# Designing a minibinder against an archaeal cytidylate kinase

The target is an archaeal cytidylate kinase: MKKIIICISGLPGCGKSTVAKKLAKKYGLRYVSGGEALKELALEAGFSISGEDWWETEEGMRFLNKRMEDPSFDKKVDEKLIEIAKEGNVVLDSWTMPWLLDEGFKIWLDASLEVRASRAAKRDNISLEEAKRLIKEREEKTKEIYRKLYGFNLGEDFSPFHIILDTNKLDADEVFKTLCLVIDRMVLKHDT

The starting minibinder is: MIKKIEELAKEVMKAIISVVYGDVTDLSDINIEIEEHENTVIYYFYPKNGSKDDRFKIGVKKP

Predicted starting complex, target first:
Amino acid sequence: MKKIIICISGLPGCGKSTVAKKLAKKYGLRYVSGGEALKELALEAGFSISGEDWWETEEGMRFLNKRMEDPSFDKKVDEKLIEIAKEGNVVLDSWTMPWLLDEGFKIWLDASLEVRASRAAKRDNISLEEAKRLIKEREEKTKEIYRKLYGFNLGEDFSPFHIILDTNKLDADEVFKTLCLVIDRMVLKHDT
Amino acid sequence: MIKKIEELAKEVMKAIISVVYGDVTDLSDINIEIEEHENTVIYYFYPKNGSKDDRFKIGVKKP
């Protein structure tokens, strides 16, 4: 019996967590998030954790700056995710696993800054201008962390991804249904 | 094979064509441009009566 590993990645505001959870439920797979594992380490390090928008808060940005100074946070999370992936039957909501795993089906959800900022502004009840600024700062710092730590350019190099899906004109349910078609064809469907 | 990944990209586009482009319901009304990279093929779709600025992309890893 083949064990299933699906990796979902995309820049902040692309909607990957919502879609990843739906895919995990659809296919009976475990949902695992690198972002949630990082929050656990932030809590242990004395940071306050609140809400889904925590990463764009002052406290979340303070932790992001800490991660830039201390690579052990990201290394520890990524090592944990690699161990979980060995068990298989998992959807990994992660920026790094597409690069760090030799196995799995790797999905990039593509969305422009404008679309991602619009989604974040609506979710967090903030202006579009403020959402753009926060997302740009977060993604620039995150890209630098992974460039230094692992040598890849998040959001610029797509070489490990089996599929890149433009989501700019799709809502979350439409993205989910599209990915189900892809997964059924590329991961699950065989003529036998 | 490149033909199998192109068929996948077209199948995906057909499944979402009316969502992306409204009244366009047939691939015959869609221009397809192919951008081949070392590891990936990117398929760009846009209406024949529109511009490339309204394009939609699907990237698929080469076998």

All structures and binding effects here are computed estimates that only experiments could confirm.

## Step 1

Does Arg55Ile + Lys57Asn help or hurt binding?

Result: It hurts badly, by prediction. Lys57, on the binder's third strand, forms a salt bridge with target Asp110. The shorter, neutral Asn keeps the backbone pairing with target Asp166 but loses that bridge. Loop residue 55 only grazes the target as either Arg or Ile, though its share of the loss is unknown.

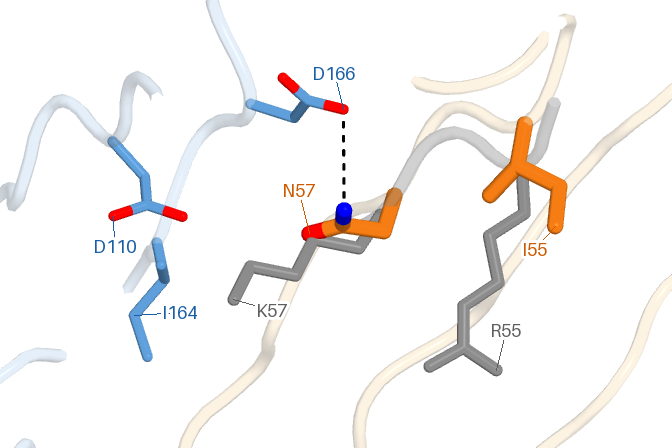
Lys57Asn and Arg55Ile near target Asp110, Ile164 and Asp166, with old side chains gray, new ones orange and target residues blue. Throughout, dashed lines are the polar contacts of just the one model drawn; some don't hold up in repeat predictions, and the text doesn't count them.

## Step 2

What does Leu8Ala + Glu11Arg + Ala15Leu do to binding?

Result: It greatly impairs predicted binding. All three sit on the binder's helix. Ala8 still touches target Met186 and Leu15 reaches Thr178, but Arg11 replaces a salt bridge to target Arg185 with a like charge. Repulsion plausibly contributes.

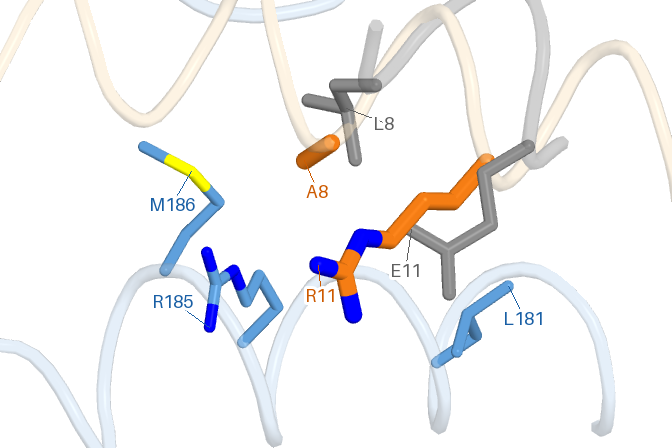
Leu8Ala and Glu11Arg beside target Leu181, Arg185 and Met186.

## Step 3

After Leu8Asp + Phe56Tyr + Lys61Ala, does the binder bind more or less avidly?

Result: Apparently neither; predicted binding is about the same. Asp8 still meets target Met186, and the ring at 56 trades target Asp166 for Lys169 and Leu170. Ala61 gives up target Pro160 and Phe161 but keeps its backbone hydrogen bond to His162, which may matter more than the side chain. The starting design remains the running best.

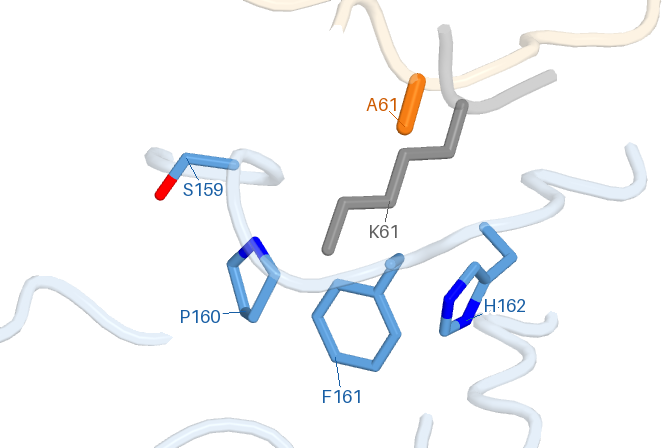
Lys61Ala beside target Ser159, Pro160, Phe161 and His162.

## Step 4

Is binding better after Leu8His + Glu11Asp + Asp54Asn + Val60Leu?

Result: No, it is predicted to be worse. His8 loses target Met186. Asp11 and Asn54 exchange salt bridges for hydrogen bonds, to target Arg185 and Lys169 respectively. Leu60 gains target Ile163, but that seems too little to compensate.

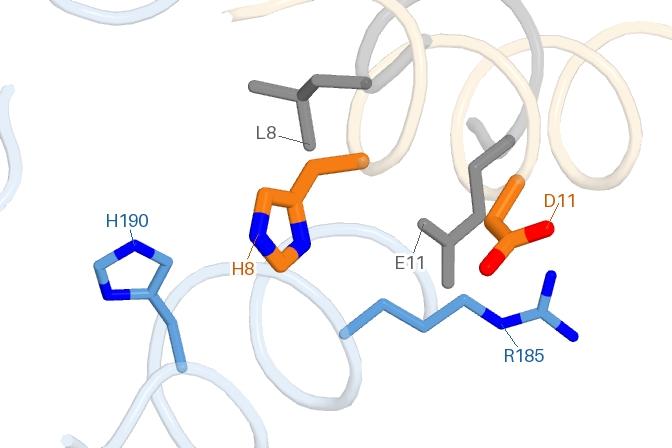
Leu8His and Glu11Asp near target Arg185 and His190, with the old binder laid onto the new pose.

## Step 5

What is Ile16Phe + Thr40Asp likely to do to binding?

Result: Likely diminish it sharply, and the complex can no longer be modelled reliably. Helix residue Ile16 rests against target Leu170, where a ring may not fit. Thr40, on the second strand, skims target Phe158 and Ile164, greasy neighbours that may disfavor a charge. Either could be responsible.

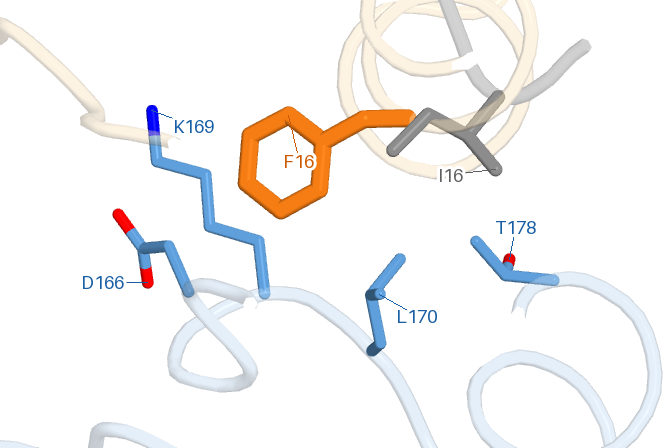
Ile16Phe laid onto the earlier pose, near target Asp166, Lys169, Leu170 and Thr178.

## Step 6

With Val19Phe + Asp54Asn + Phe56Thr + Lys61Ser, does the binder hold on any differently?

Result: Not really; the prediction barely moves, and nothing is kept. Phe19 extends the helix's contact from target Glu174 to Leu170 and Lys177. Asn54 hydrogen-bonds to target Lys169 in place of a salt bridge, and Thr56 hydrogen-bonds to Asp166. Ser61 preserves the backbone bond to target His162, again suggesting that lysine is dispensable there.

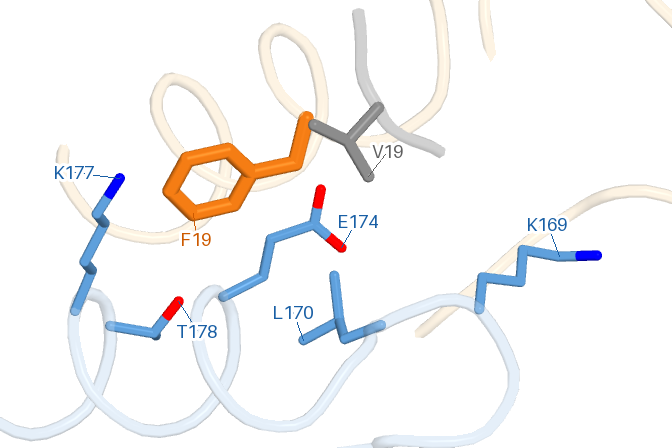
Val19Phe among target Lys169, Leu170, Glu174, Lys177 and Thr178.

## Step 7

Does Val20Gln + Ile58Tyr help or hurt?

Result: It hurts predicted binding. Both original residues only brush the target. Gln20 adds hydrogen bonds to target Glu174 and the Lys169 backbone, and Tyr58 leans on Ile163, while binder Asn39 loses target Ser159. These contacts do not readily explain the decline.

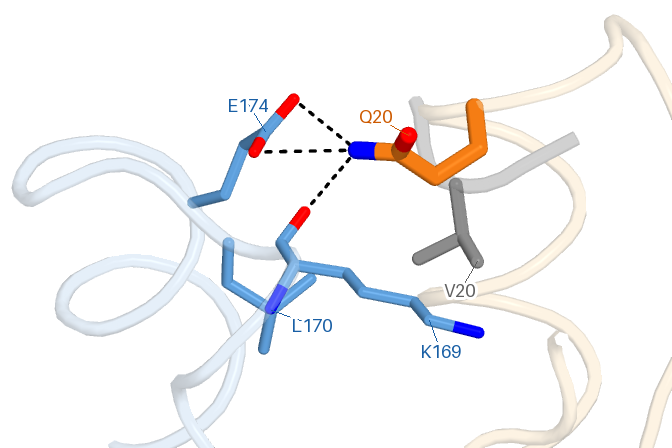
Val20Gln near target Lys169, Leu170 and Glu174, with the old binder laid onto the new pose.

## Step 8

How does Ser18Thr + Arg55Gln affect binding?

Result: It improves predicted binding, giving a new running best. Loop residue 55 goes from grazing target Asp166 to making a backbone hydrogen bond with Lys169. Removing a positive charge near that lysine may help. Helix residue 18 has no lasting contact as Ser or Thr, but binder Ile16 gains target Thr178, so the credit cannot be assigned.

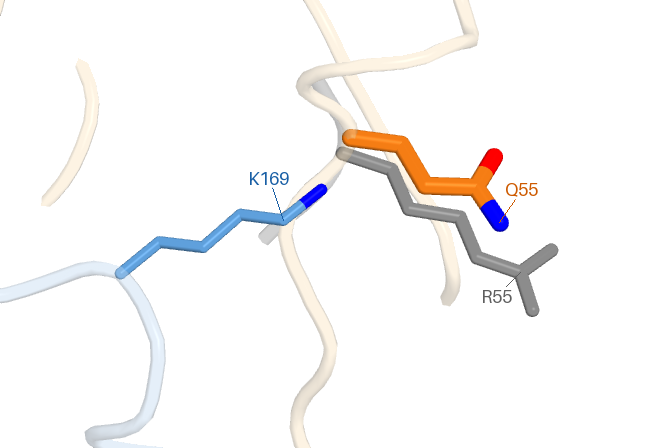
Arg55Gln beside target Lys169, with the old binder laid onto the new pose.

## Step 9

Does Leu8Ser + Val19Asn + Ile58Met + Gly59Tyr make binding more or less avid?

Result: Far less avid, the model suggests, with no dependable placement of the binder. In the running best, Leu8 nestles among target Phe105, His162, Ile163 and Met186, and Val19 meets Glu174 and Lys177. Polar replacements may weaken these contacts. Beside the lightly engaged Ile58, Gly59 pairs with the backbone of target Ile164, where a ring could crowd the strands.

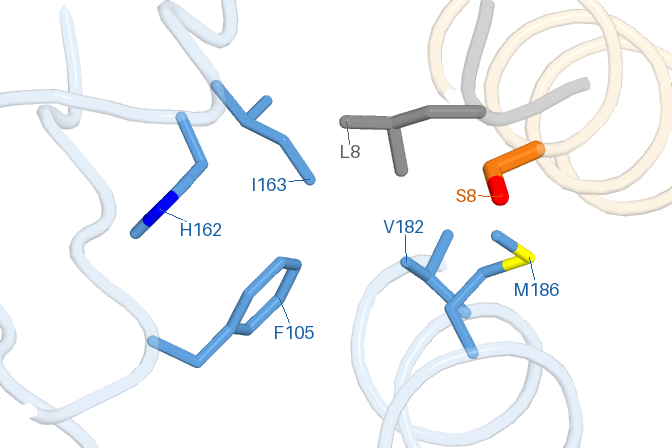
Leu8Ser laid onto the earlier pose, among target Phe105, His162, Ile163, Val182 and Met186.

## Step 10

Does Leu8Val + Gly59Trp + Val60Thr give better binding?

Result: No, predicted binding is much worse, again without a trustworthy pose. Val8 stays hydrophobic, though shorter, and Val60 has only a glancing contact with target His162 to lose. Bulk at 59 is the natural suspect, but both variants that add it also replace Leu8.

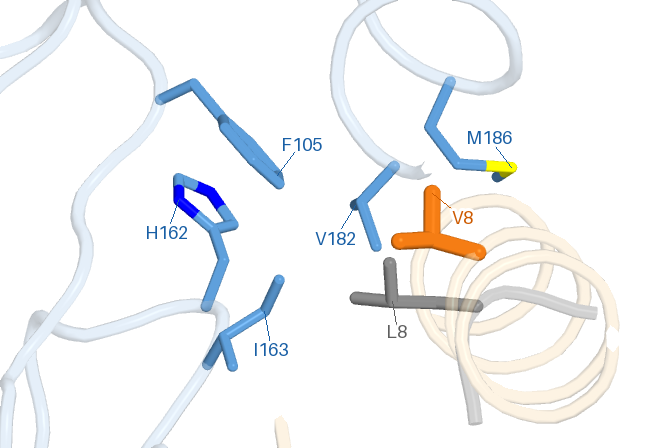
Leu8Val laid onto the earlier pose, among target Phe105, His162, Ile163, Val182 and Met186.

## Step 11

What is the likely effect of Lys57Arg + Ile58Leu + Lys61Leu?

Result: Likely a steep loss of binding. Arg57 forms a salt bridge with target Asp110, which Lys57 no longer makes in the running best, but loses the backbone pairing with Asp166. Leu58 gains target Ile163, while Leu61 keeps His162 and drops Phe161. The binder shifts, pulling its Leu8 off target Phe105 and His162. The salt bridge seems a poor trade for strand pairing and helix contacts.

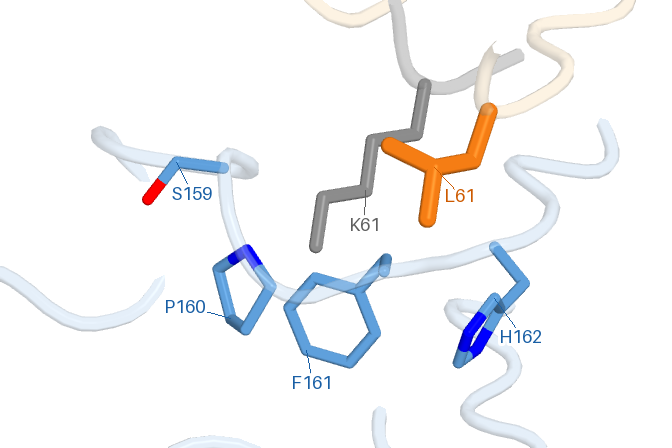
Lys61Leu beside target Ser159, Pro160, Phe161 and His162.

## Step 12

If we swap in Glu11Val + Ile16Val + Thr40His, does the binder's hold change?

Result: Yes, it is predicted to hold on better, and all three are kept. Glu11 by now touches only target Met186, whereas nonpolar Val also meets Val182 and Arg185. His40 lies against target Phe158, Ser159 and Ile164 and hydrogen-bonds to the Phe161 backbone, using both its flat ring and its polarity. These gains presumably outweigh Val16's looser contact with target Leu165 and Thr178.

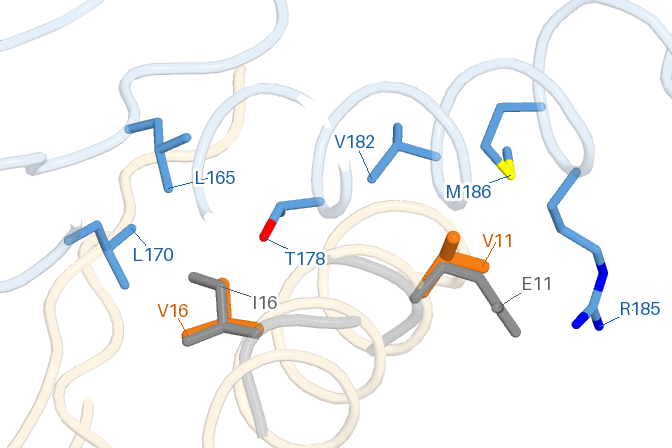
Glu11Val and Ile16Val with target Leu165, Leu170, Thr178, Val182, Arg185 and Met186.

## Step 13

Does Lys3Phe + Val12Phe + Val19Ala + Val24Asp hurt or help?

Result: It helps, by prediction, and becomes the running best. Unlike Lys3, Phe3 reaches from the binder's opening loop to target Phe105, His162 and Met186, as Leu8 leaves the first two. Phe12 keeps target Ile163 and Val182 and adds Ile164, Leu165 and Thr178. The small Ala19 also gains Thr178, while loop residue 24 stays out of contact. Burying the two rings probably helps, though neither is tested alone.

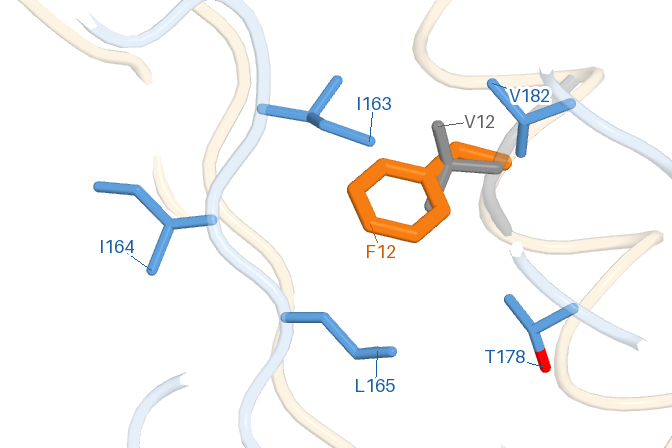
Val12Phe among target Ile163, Ile164, Leu165, Thr178 and Val182.

## Step 14

What happens to binding with Phe3Val + Ala19Ser + Val20Thr + His40Lys?

Result: It is severely impaired in the prediction, which yields no credible complex. Val3 may be too small for the patch around target Phe105. Lys40 lacks the ring that lies along target Phe158 and Ile164. Ser19 and Thr20 add hydroxyls where nonpolar side chains meet target Glu174. Any of these could contribute.

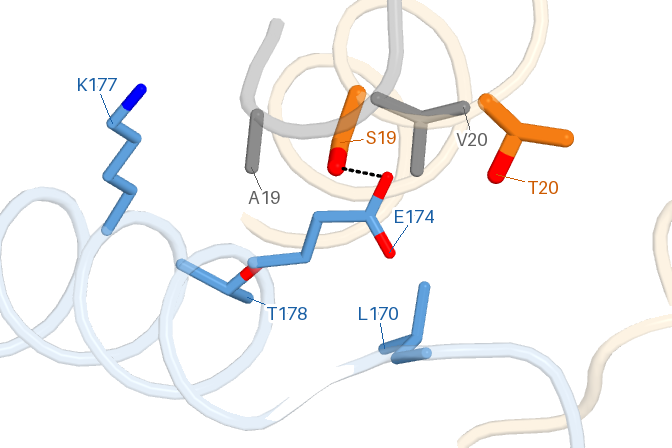
Ala19Ser and Val20Thr near target Leu170, Glu174, Lys177 and Thr178.

## Step 15

After Tyr21Phe + Phe56Tyr, is binding more or less avid?

Result: Apparently neither; predicted binding looks unchanged, so the running best stands. Helix residue 21 makes no lasting contact either way. Tyr56 keeps target Leu170 and adds Lys169, without evident benefit.

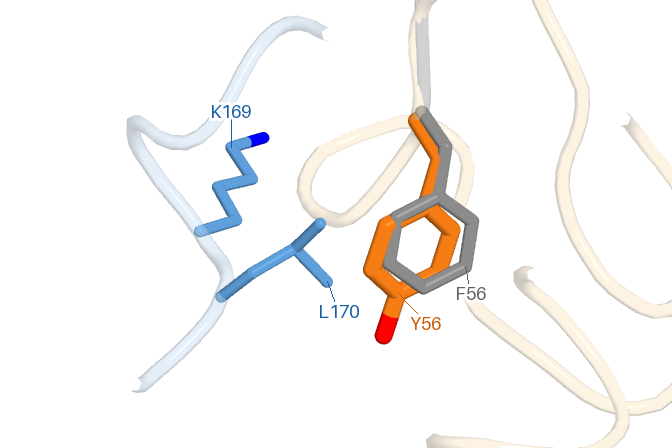
Phe56Tyr beside target Lys169 and Leu170.

## The final design

The best design overall, from step 13, is: MIFKIEELAKVFMKAVITAVYGDDTDLSDINIEIEEHENHVIYYFYPKNGSKDDQFKIGVKKP

It carries Lys3Phe + Glu11Val + Val12Phe + Ile16Val + Ser18Thr + Val19Ala + Val24Asp + Thr40His + Arg55Gln. Its interface is modelled confidently, and its predicted binding is far better than the starting design's.

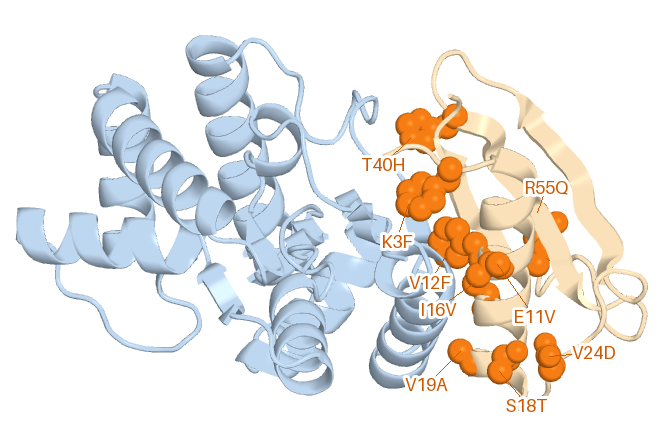
The final complex, with the target pale blue, the binder pale orange and side chains that differ from the start as orange spheres.

## What this target wants

The predictions favor a paired strand, with binder Lys57, Gly59 and Lys61 making backbone hydrogen bonds to target Asp166, Ile164 and His162. Lysine at 57 and glycine at 59 look safest, whereas 56 and 61 tolerate some variety.

They also favor nonpolar cover for target Phe105, Ile163, Leu165, Val182 and Met186, supplied by aromatic rings at binder positions 3 and 12, leucine at 8 and valine at 11. Small alanines at 15 and 19 lie along the target helix. At the edges, binder His40 combines ring contact with a hydrogen bond to the target's loop, and Gln55 makes a backbone bond to target Lys169.

The changes to avoid, each seen only alongside others, are bulk at binder position 59, a charged side chain at 40, a positive charge facing target Arg185, and extra polar contacts gained at the cost of strand pairing.